# Designing a minibinder for phosphoribosyl-dephospho-CoA transferase

The target is phosphoribosyl-dephospho-CoA transferase from *Pseudomonas fluorescens*.

Target sequence: MSGCGPWLPHDLLWGMTPAQLPGDAPAWAHAVLEAGQPVVVRRALTAPGQVAVGLRGVSREQRYPALLDLQAVQRGVRPEQLCHVPPQGPWPALQALQHLRDELDAQEWIWGVSGSAGFELASGVAALHQHSDLDLILRTPELLPRARARELLALLDGAGCPVDMQLQVPGGALALREWAGPAARVLLKSASGARLVSDPWNPQEQAA

Starting binder: QRFEDLSEDELEILFRAYLRARRKGYPLDNPFIVFDGDDPFDFPFRGLPLGEIFGRNPYRNYRELREYLRRR

Folding the sequences together gives this model.
């Protein structure tokens, strides 16, 4: 991915500089950008010509929301591009990824690696540890029947570490585990916020 | 936003965010962290002291807060 194309949540972007941070940004956020690390696209409403991003540091408390001018973007990597990057390290999340990869491909899911595993695979910056979950996304532009979601969840539960898959729908994202579960309404996360909805593919909250 | 002004739905959303943040090991009172873990979105209740609101007995405290909001 390059140029000025639309960026999606979970995309990793290079090109942000410390000068673009607001005055209240913590020192670790400056250090991350000085090291040339990527930022993560997040869901938020923005002005034209900008994309909402999150900076991540070494620890879980090091998260900082920011805005990035689209003209500053030098390179982007989408979660789908990370499915076959050779892993470095012994972490259970990477073993789970290797375990799941062929079956997800064989079932023809449009899937990607997000979170700490995606960050590490794309950037080479250490982000995983022994107790990390494996975070995945699934592109589901059309209704995924709950019965199919339950079958997919059962596959993921066999992976050897906790797997957190977020379904990407036109209006936002929702957890596969919620959709596969018994609740009548699930949490839909969008650029405008979070809502409880019965049908994430036909909600009232977001114009795509 | 004050928790006293929440709807029942907003309280449930906040509770689900709290449980996820706790499970993932995120700090519960950091105003910059509540992005629902590694699923980055602009969380509408950023800055609320989730650990203080739900405390040591989060399911009981959730139920009590829900009753309070329903009865007002």
């Amino acid at each position: 991915m390059s140029g000025c194309g639309p960026w999606l949540p979970h995309d990793l972007l290079w090109g942000m500089t410390p000068a673009q941070l607001p005055g209240d940004a913590p020192a670790w956020a400056h250090a991350v950008l000085e090291a040339g690390q990527p930022v993560v696209v997040r869901r938020a409403l923005t002005a034209p010509g900008q994309v909402a991003v999150g900076l991540r540091g070494v620890s879980r408390e090091q998260r900082y929301p920011a805005l990035l001018d689209l003209q500053a973007v030098q390179r982007g990597v989408r979660p789908e591009q990370l499915c076959h990057v050779p892993p470095q390290g012994p972490w259970p999340a990477l073993q789970a990824l290797q375990h799941l990869r062929d079956e997800l491909d064989a079932q023809e899911w449009i899937w990607g690696v997000s979170g700490s595993a995606g960050f590490e695979l794309a950037s080479g910056v250490a982000a995983l540890h022994q107790h990390s979950d494996l975070d995945l996304i699934l592109r589901t532009p059309e209704l995924l029947p709950r019965a199919r979601a339950r079958e997919l969840l059962a596959l993921l539960d066999g992976a050897g570490c906790p797997v957190d898959m977020q379904l990407q729908v036109p209006g936002g994202a929702l957890a596969l585990r919620e959709w596969a579960g018994p609740a009548a309404r699930v949490l839909l996360k969008s650029a405008s916020g979070a809502r409880l909805v019965s049908d994430p593919w036909n909600p009232q909250e977001q114009a795509a | 936003q004050r928790f006293e002004d929440l709807s029942e739905d907003e309280l449930e959303i906040l509770f689900r965010a709290y449980l996820r943040a706790r499970r993932k090991g995120y700090p519960l009172d950091n105003p910059f962290i509540v992005f629902d873990g590694d699923d980055p979105f602009d969380f509408p209740f950023r800055g609320l002291p989730l650990g203080e609101i739900f405390g040591r007995n989060p399911y009981r405290n959730y139920r009590e807060l829900r009753e309070y909001l329903r009865r007002r």

Every structure and outcome here is a computer prediction, and no binding has been measured.

## The first helix

What does Arg16→Lys do, given that this binder arginine forms a salt bridge with target Glu178 and rests against target Leu196?

The mutant slightly outperforms the starting design in silico and becomes the incumbent, the design on which further mutations are made. Lys16 keeps both contacts, while the binder shifts and its Phe35 reaches target Arg42 and Tyr64. The small gain may come from this repositioning.

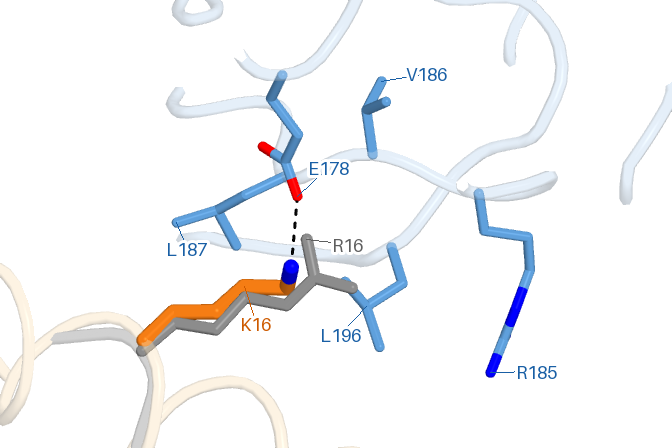
Arg16→Lys near target Glu178 and Leu196, with the old side chain gray, the new one orange and target residues blue. Dashes in these pictures mark polar contacts in a single prediction; the discussion ignores those that don't recur across predictions.

## The central loop and its neighbors

How does Lys24→Asp + Gly37→Leu + Asp39→Trp fare? Lys24, in the first helix, pairs with the target's acidic cluster of Asp133, Asp135 and Asp164. In the loop, Gly37 grazes target Gln166 and Asp39 pairs with target Arg43.

The calculation disfavors this mutant, and the incumbent stays. Asp24 faces like charges at target Asp133 and Asp164, Leu37 brushes target Arg42, and Trp39 lies against target Leu187, Lys189 and Ala194. Lost charge pairing may contribute, but no single mutation can be blamed.

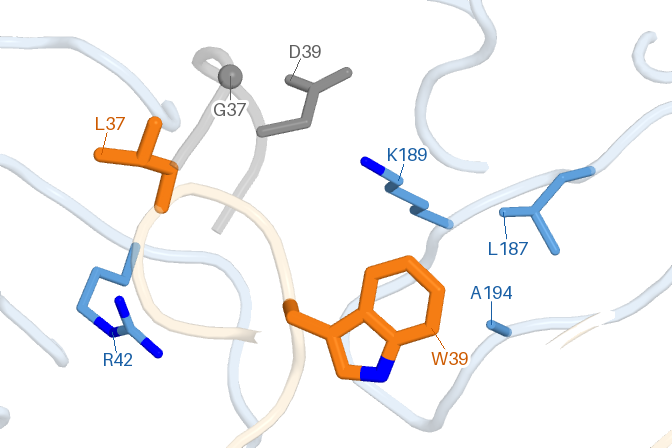
Asp39→Trp and Gly37→Leu with target Arg42, Leu187, Lys189 and Ala194, the old binder overlaid on the new pose.

What about Phe41→Tyr, which adds a hydroxyl to a loop ring touching target Lys189 and Ala194?

This mutant is expected to be a weaker binder and is dropped. Tyr41 keeps both neighbors and adds target Gly193, but binder Arg23 loses its salt bridge to target Asp133. The cost may therefore arise away from the mutation.

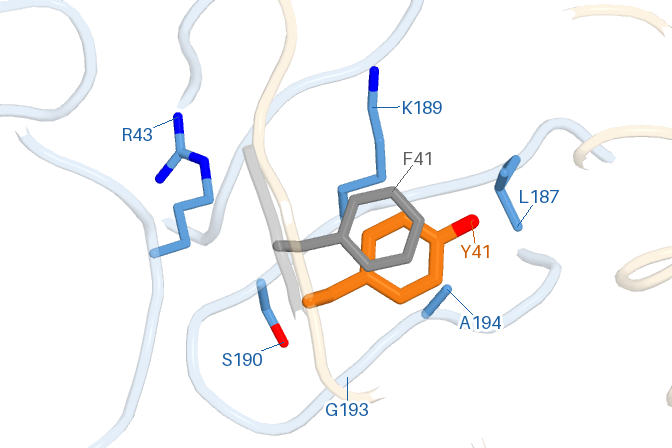
Phe41→Tyr beside target Lys189, Gly193 and Ala194.

What happens with Asp38→Phe + Phe41→Tyr + Asp42→Pro? Asp38 only skims target His10 and Gln166, Phe41 touches target Lys189 and Ala194, and Asp42 has no steady partner.

The combination underperforms in silico and is set aside. The binder adopts a different pose, with Phe38 against target Leu196 and neither Tyr41 nor Pro42 holding a contact. The altered loop may no longer suit its original site.

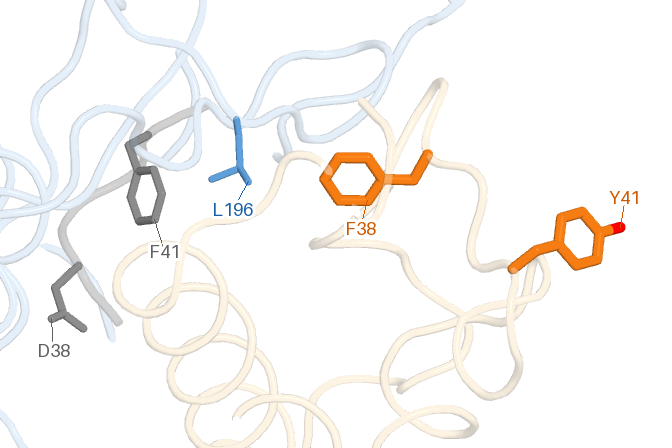
Asp38→Phe and Phe41→Tyr with target Leu196, the old binder overlaid on the new pose.

How does Phe32→Tyr + Pro40→Phe + Ile53→Leu compare? Pro40 in the loop touches target Arg42, while Phe32 and Ile53, in the second and third helices, make no lasting contact.

The calculation slightly favors this mutant, and all three mutations enter the incumbent. Phe40 settles against target Arg63 as the binder shifts, while Tyr32 and Leu53 remain unengaged. Aromatic rings sit well against arginine's flat, charged group, so Phe40 is a plausible contributor, though its effect is not isolated.

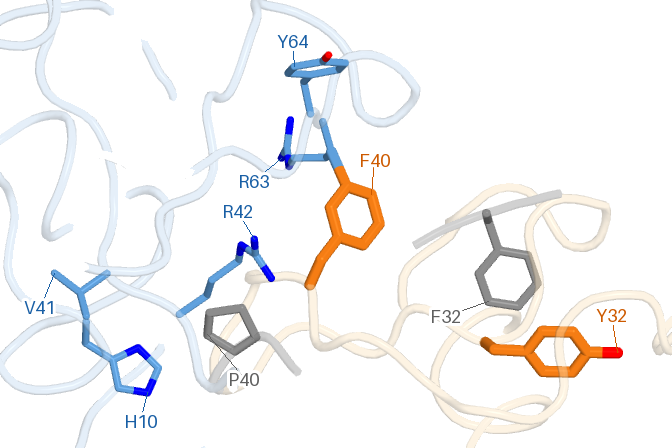
Pro40→Phe and Phe32→Tyr, shown with target Arg42, Arg63 and Tyr64.

What does Phe41→Tyr do next to the new Phe40, with Phe41 still touching target Lys189 and Ala194?

Here it is predicted to be tolerated, without gain, so Phe41 stays. Tyr41 keeps only target Lys189, while binder Asn30 gains a hydrogen bond to the backbone of target Glu61. Such gains and losses may cancel.

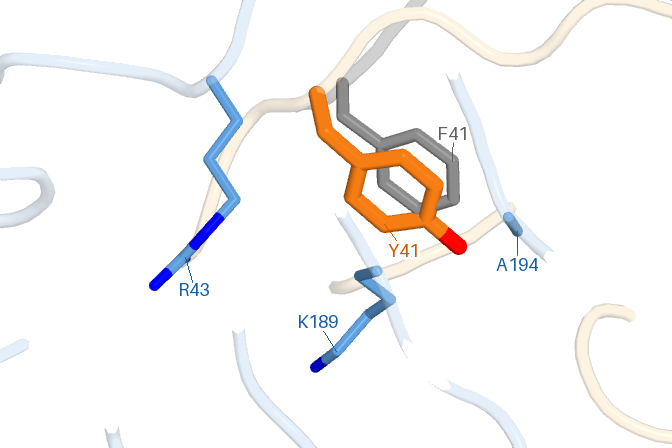
Phe41→Tyr near target Arg43, Lys189 and Ala194.

## Charged positions in the helix and loop

Does Glu12→Val matter, where the first helix leans on target Leu196?

The mutant comes out level with the incumbent in silico and is not kept. Val12 touches the same leucine in a shifted pose, suggesting that this contact relies on side-chain carbons more than on charge.

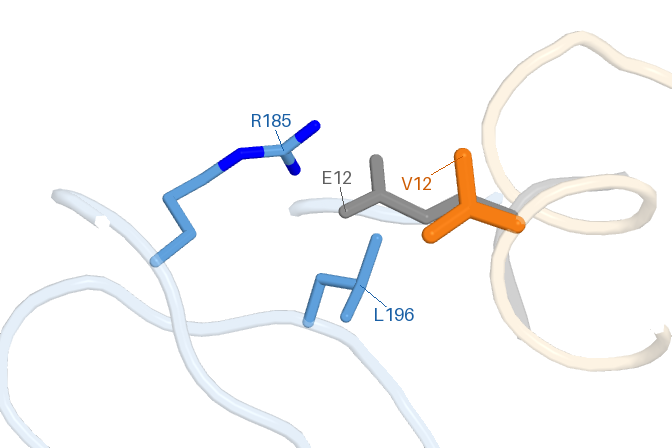
Glu12→Val beside target Arg185 and Leu196.

What follows from Glu10→Gln + Asp36→Gly + Gly37→Pro? Glu10 in the first helix has no steady partner, Asp36 bonds to target His10 and Lys189, and Gly37 lightly brushes the target around His10 and Gly115.

The calculation has no clear preference, and the incumbent stands. Gln10 stays unengaged and Gly36 loses the aspartate's bonds. Pro37 nestles against target Pro9, His10 and Val40 and makes a backbone hydrogen bond to target Arg43, which may compensate.

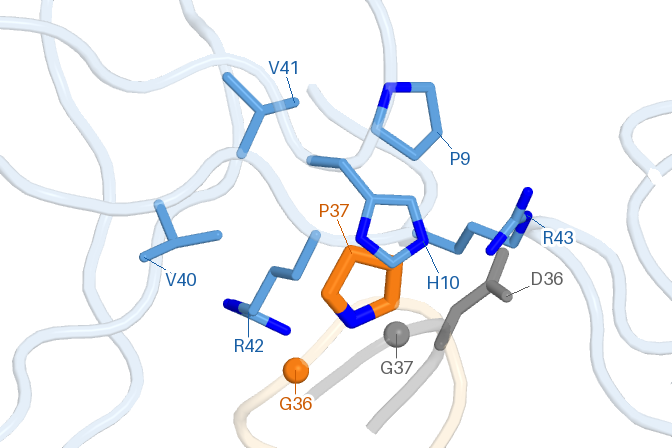
Gly37→Pro and Asp36→Gly with target Pro9, His10, Val40 and Arg43, the old binder overlaid on the new pose.

What does Lys24→Glu do, given that the lysine pairs with the acidic cluster and makes a backbone hydrogen bond to target Arg60?

The charge reversal is predicted to be tolerated, though it is not adopted. Glu24 sits near the like charge of target Asp133, but keeps the backbone bond and gains a salt bridge with target Arg60. Having both charges nearby apparently lets this position switch partners.

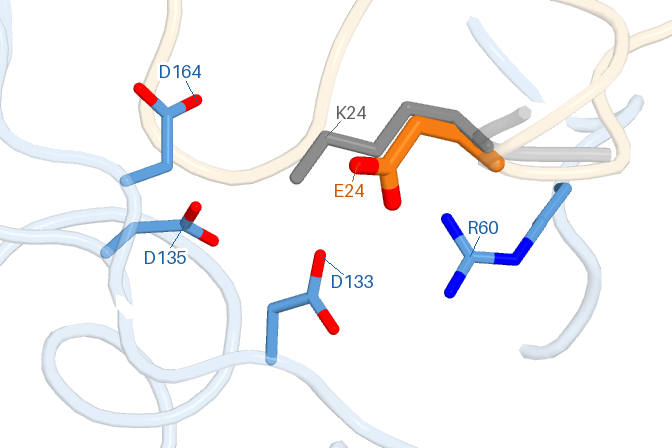
Lys24→Glu among target Arg60, Asp133, Asp135 and Asp164.

And Lys24→Arg + Leu48→Phe + Arg71→Gln? Lys24 pairs with the acidic cluster, whereas Leu48 in a loop and Arg71 in the fourth helix have no stable target contact.

This mutant is expected to be a stronger binder and becomes the incumbent. Arg24 keeps the lysine's bonds and also presses against target Asp133, despite the nearby positive charge of target Arg60. Arginine's broad charged group may span the cluster better, although the other mutations could contribute.

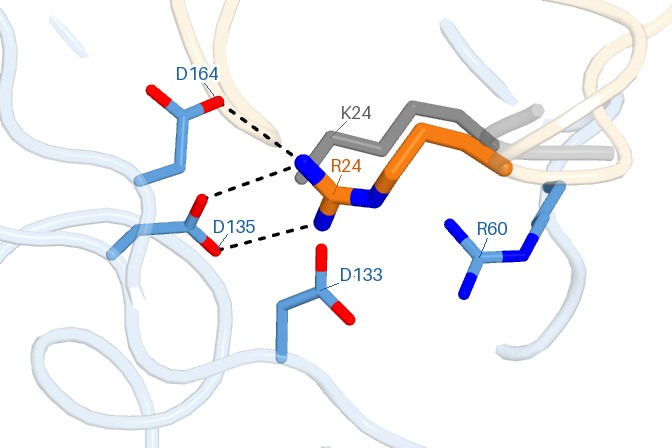
Lys24→Arg among target Arg60, Asp133, Asp135 and Asp164.

## The acidic cluster and the site around binder Phe41

How does Arg24→Lys + Gly37→Pro + Phe41→Tyr fare? Arg24 spans the acidic cluster, Gly37 grazes its edge, and Phe41 lies against target Arg43, Lys189 and Ala194.

The mutant probably underperforms in silico, so the incumbent remains. Within the cluster, Lys24 pairs only with Asp133. Pro37 meets target Gly115, and Tyr41 moves to target Gly193 and the Ser190 backbone. A looser hold on the cluster could be responsible, but the mutations cannot be separated.

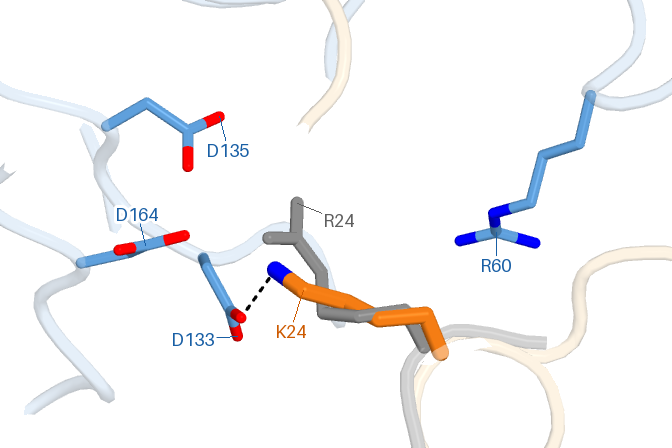
Arg24→Lys with target Arg60, Asp133, Asp135 and Asp164.

What if Phe41→Asp puts a negative charge where the ring meets target Arg43, Lys189 and Ala194?

The change is predicted to be damaging, with some doubt, and is dropped. Asp41 forms a salt bridge with target Arg43 but leaves the other neighbors, and binder Phe35 and Asp36 lose their bonds to target Lys189. The new charge pair seems not to repay these losses.

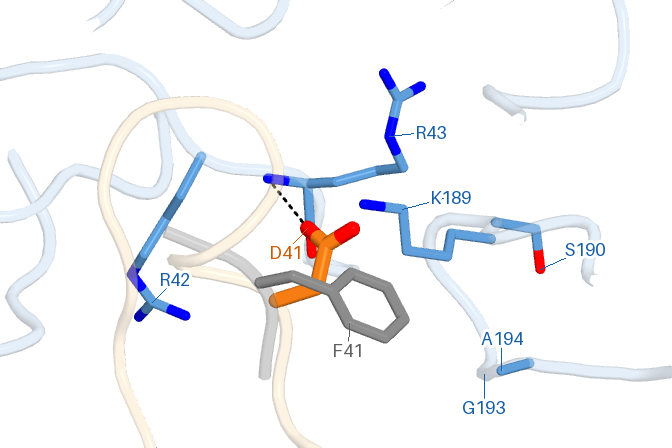
Phe41→Asp near target Arg43, Lys189 and Ala194.

How does Phe41→Tyr alone affect this incumbent, starting from those same ring contacts?

The calculation finds little difference, and Phe41 is retained. Tyr41 relocates to target Val40 and Arg42, which may offer a comparable surface for a ring.

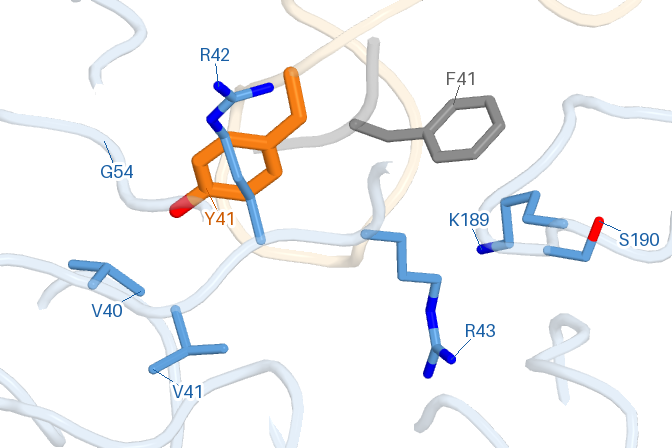
Phe41→Tyr with target Val40, Arg42, Arg43 and Lys189.

What comes of Lys16→Arg + Arg24→Lys + Pro27→Asp? Lys16 touches target Glu178 and Leu196, Arg24 holds the acidic cluster, and Pro27, just past the first helix, rests on target Arg60 and Glu61.

This mutant is expected to be a far weaker binder and is rejected. Arg16 and Lys24 keep the salt bridges at their positions, but Asp27 makes no steady contact, and binder Arg23 loses target Asp133. Losing proline's packing and rigidity may compound the two reversions, though the contacts do not fully explain so large a drop.

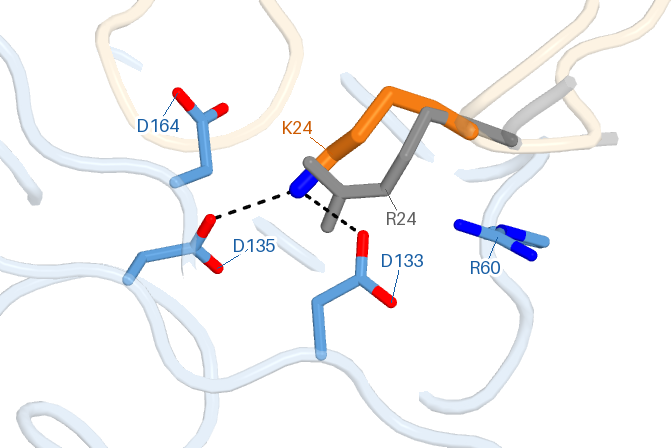
Arg24→Lys beside target Arg60, Asp133, Asp135 and Asp164.

## The whole interface

The best design carries Arg16→Lys + Lys24→Arg + Phe32→Tyr + Pro40→Phe + Leu48→Phe + Ile53→Leu + Arg71→Gln. It far outperforms the start in silico, and its interface is predicted with moderate confidence.

Final binder: QRFEDLSEDELEILFKAYLRARRRGYPLDNPYIVFDGDDFFDFPFRGFPLGELFGRNPYRNYRELREYLRQR

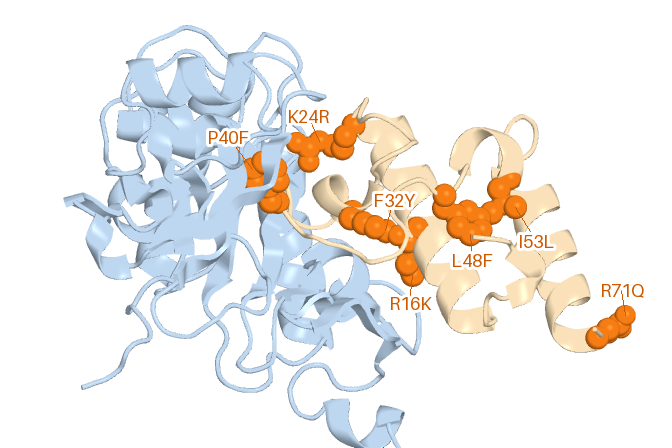
The final complex, with the target pale blue, the binder pale orange and side chains that differ from the start as orange spheres.

The predictions favor a first helix that combines nonpolar packing with complementary charge. Binder Ile13 covers target Leu187 and Leu196, and position 12 accepts glutamate or valine. Binder Asp9 pairs with target Arg185, and Lys16, slightly preferred to arginine, with target Glu178. Binder Arg20, Arg23 and Arg24 meet the acidic cluster. Arginine appears best at 24, although its gain comes with other mutations and glutamate matches lysine there.

In the central loop, the favored design mixes acids and aromatic rings. Binder Asp36, Asp38 and Asp42 pair with basic target residues, while Phe40, Phe41 and nearby Phe35 lie against target Arg63, Ala194 and Leu187, respectively.

The predictions give no reason to replace binder Phe41, since tyrosine is neutral at best and aspartate probably costs something. They also suggest caution over bulky nonpolar residues at binder positions 38 and 39 and aspartate at 24 or 27, though that evidence comes only from combined mutations.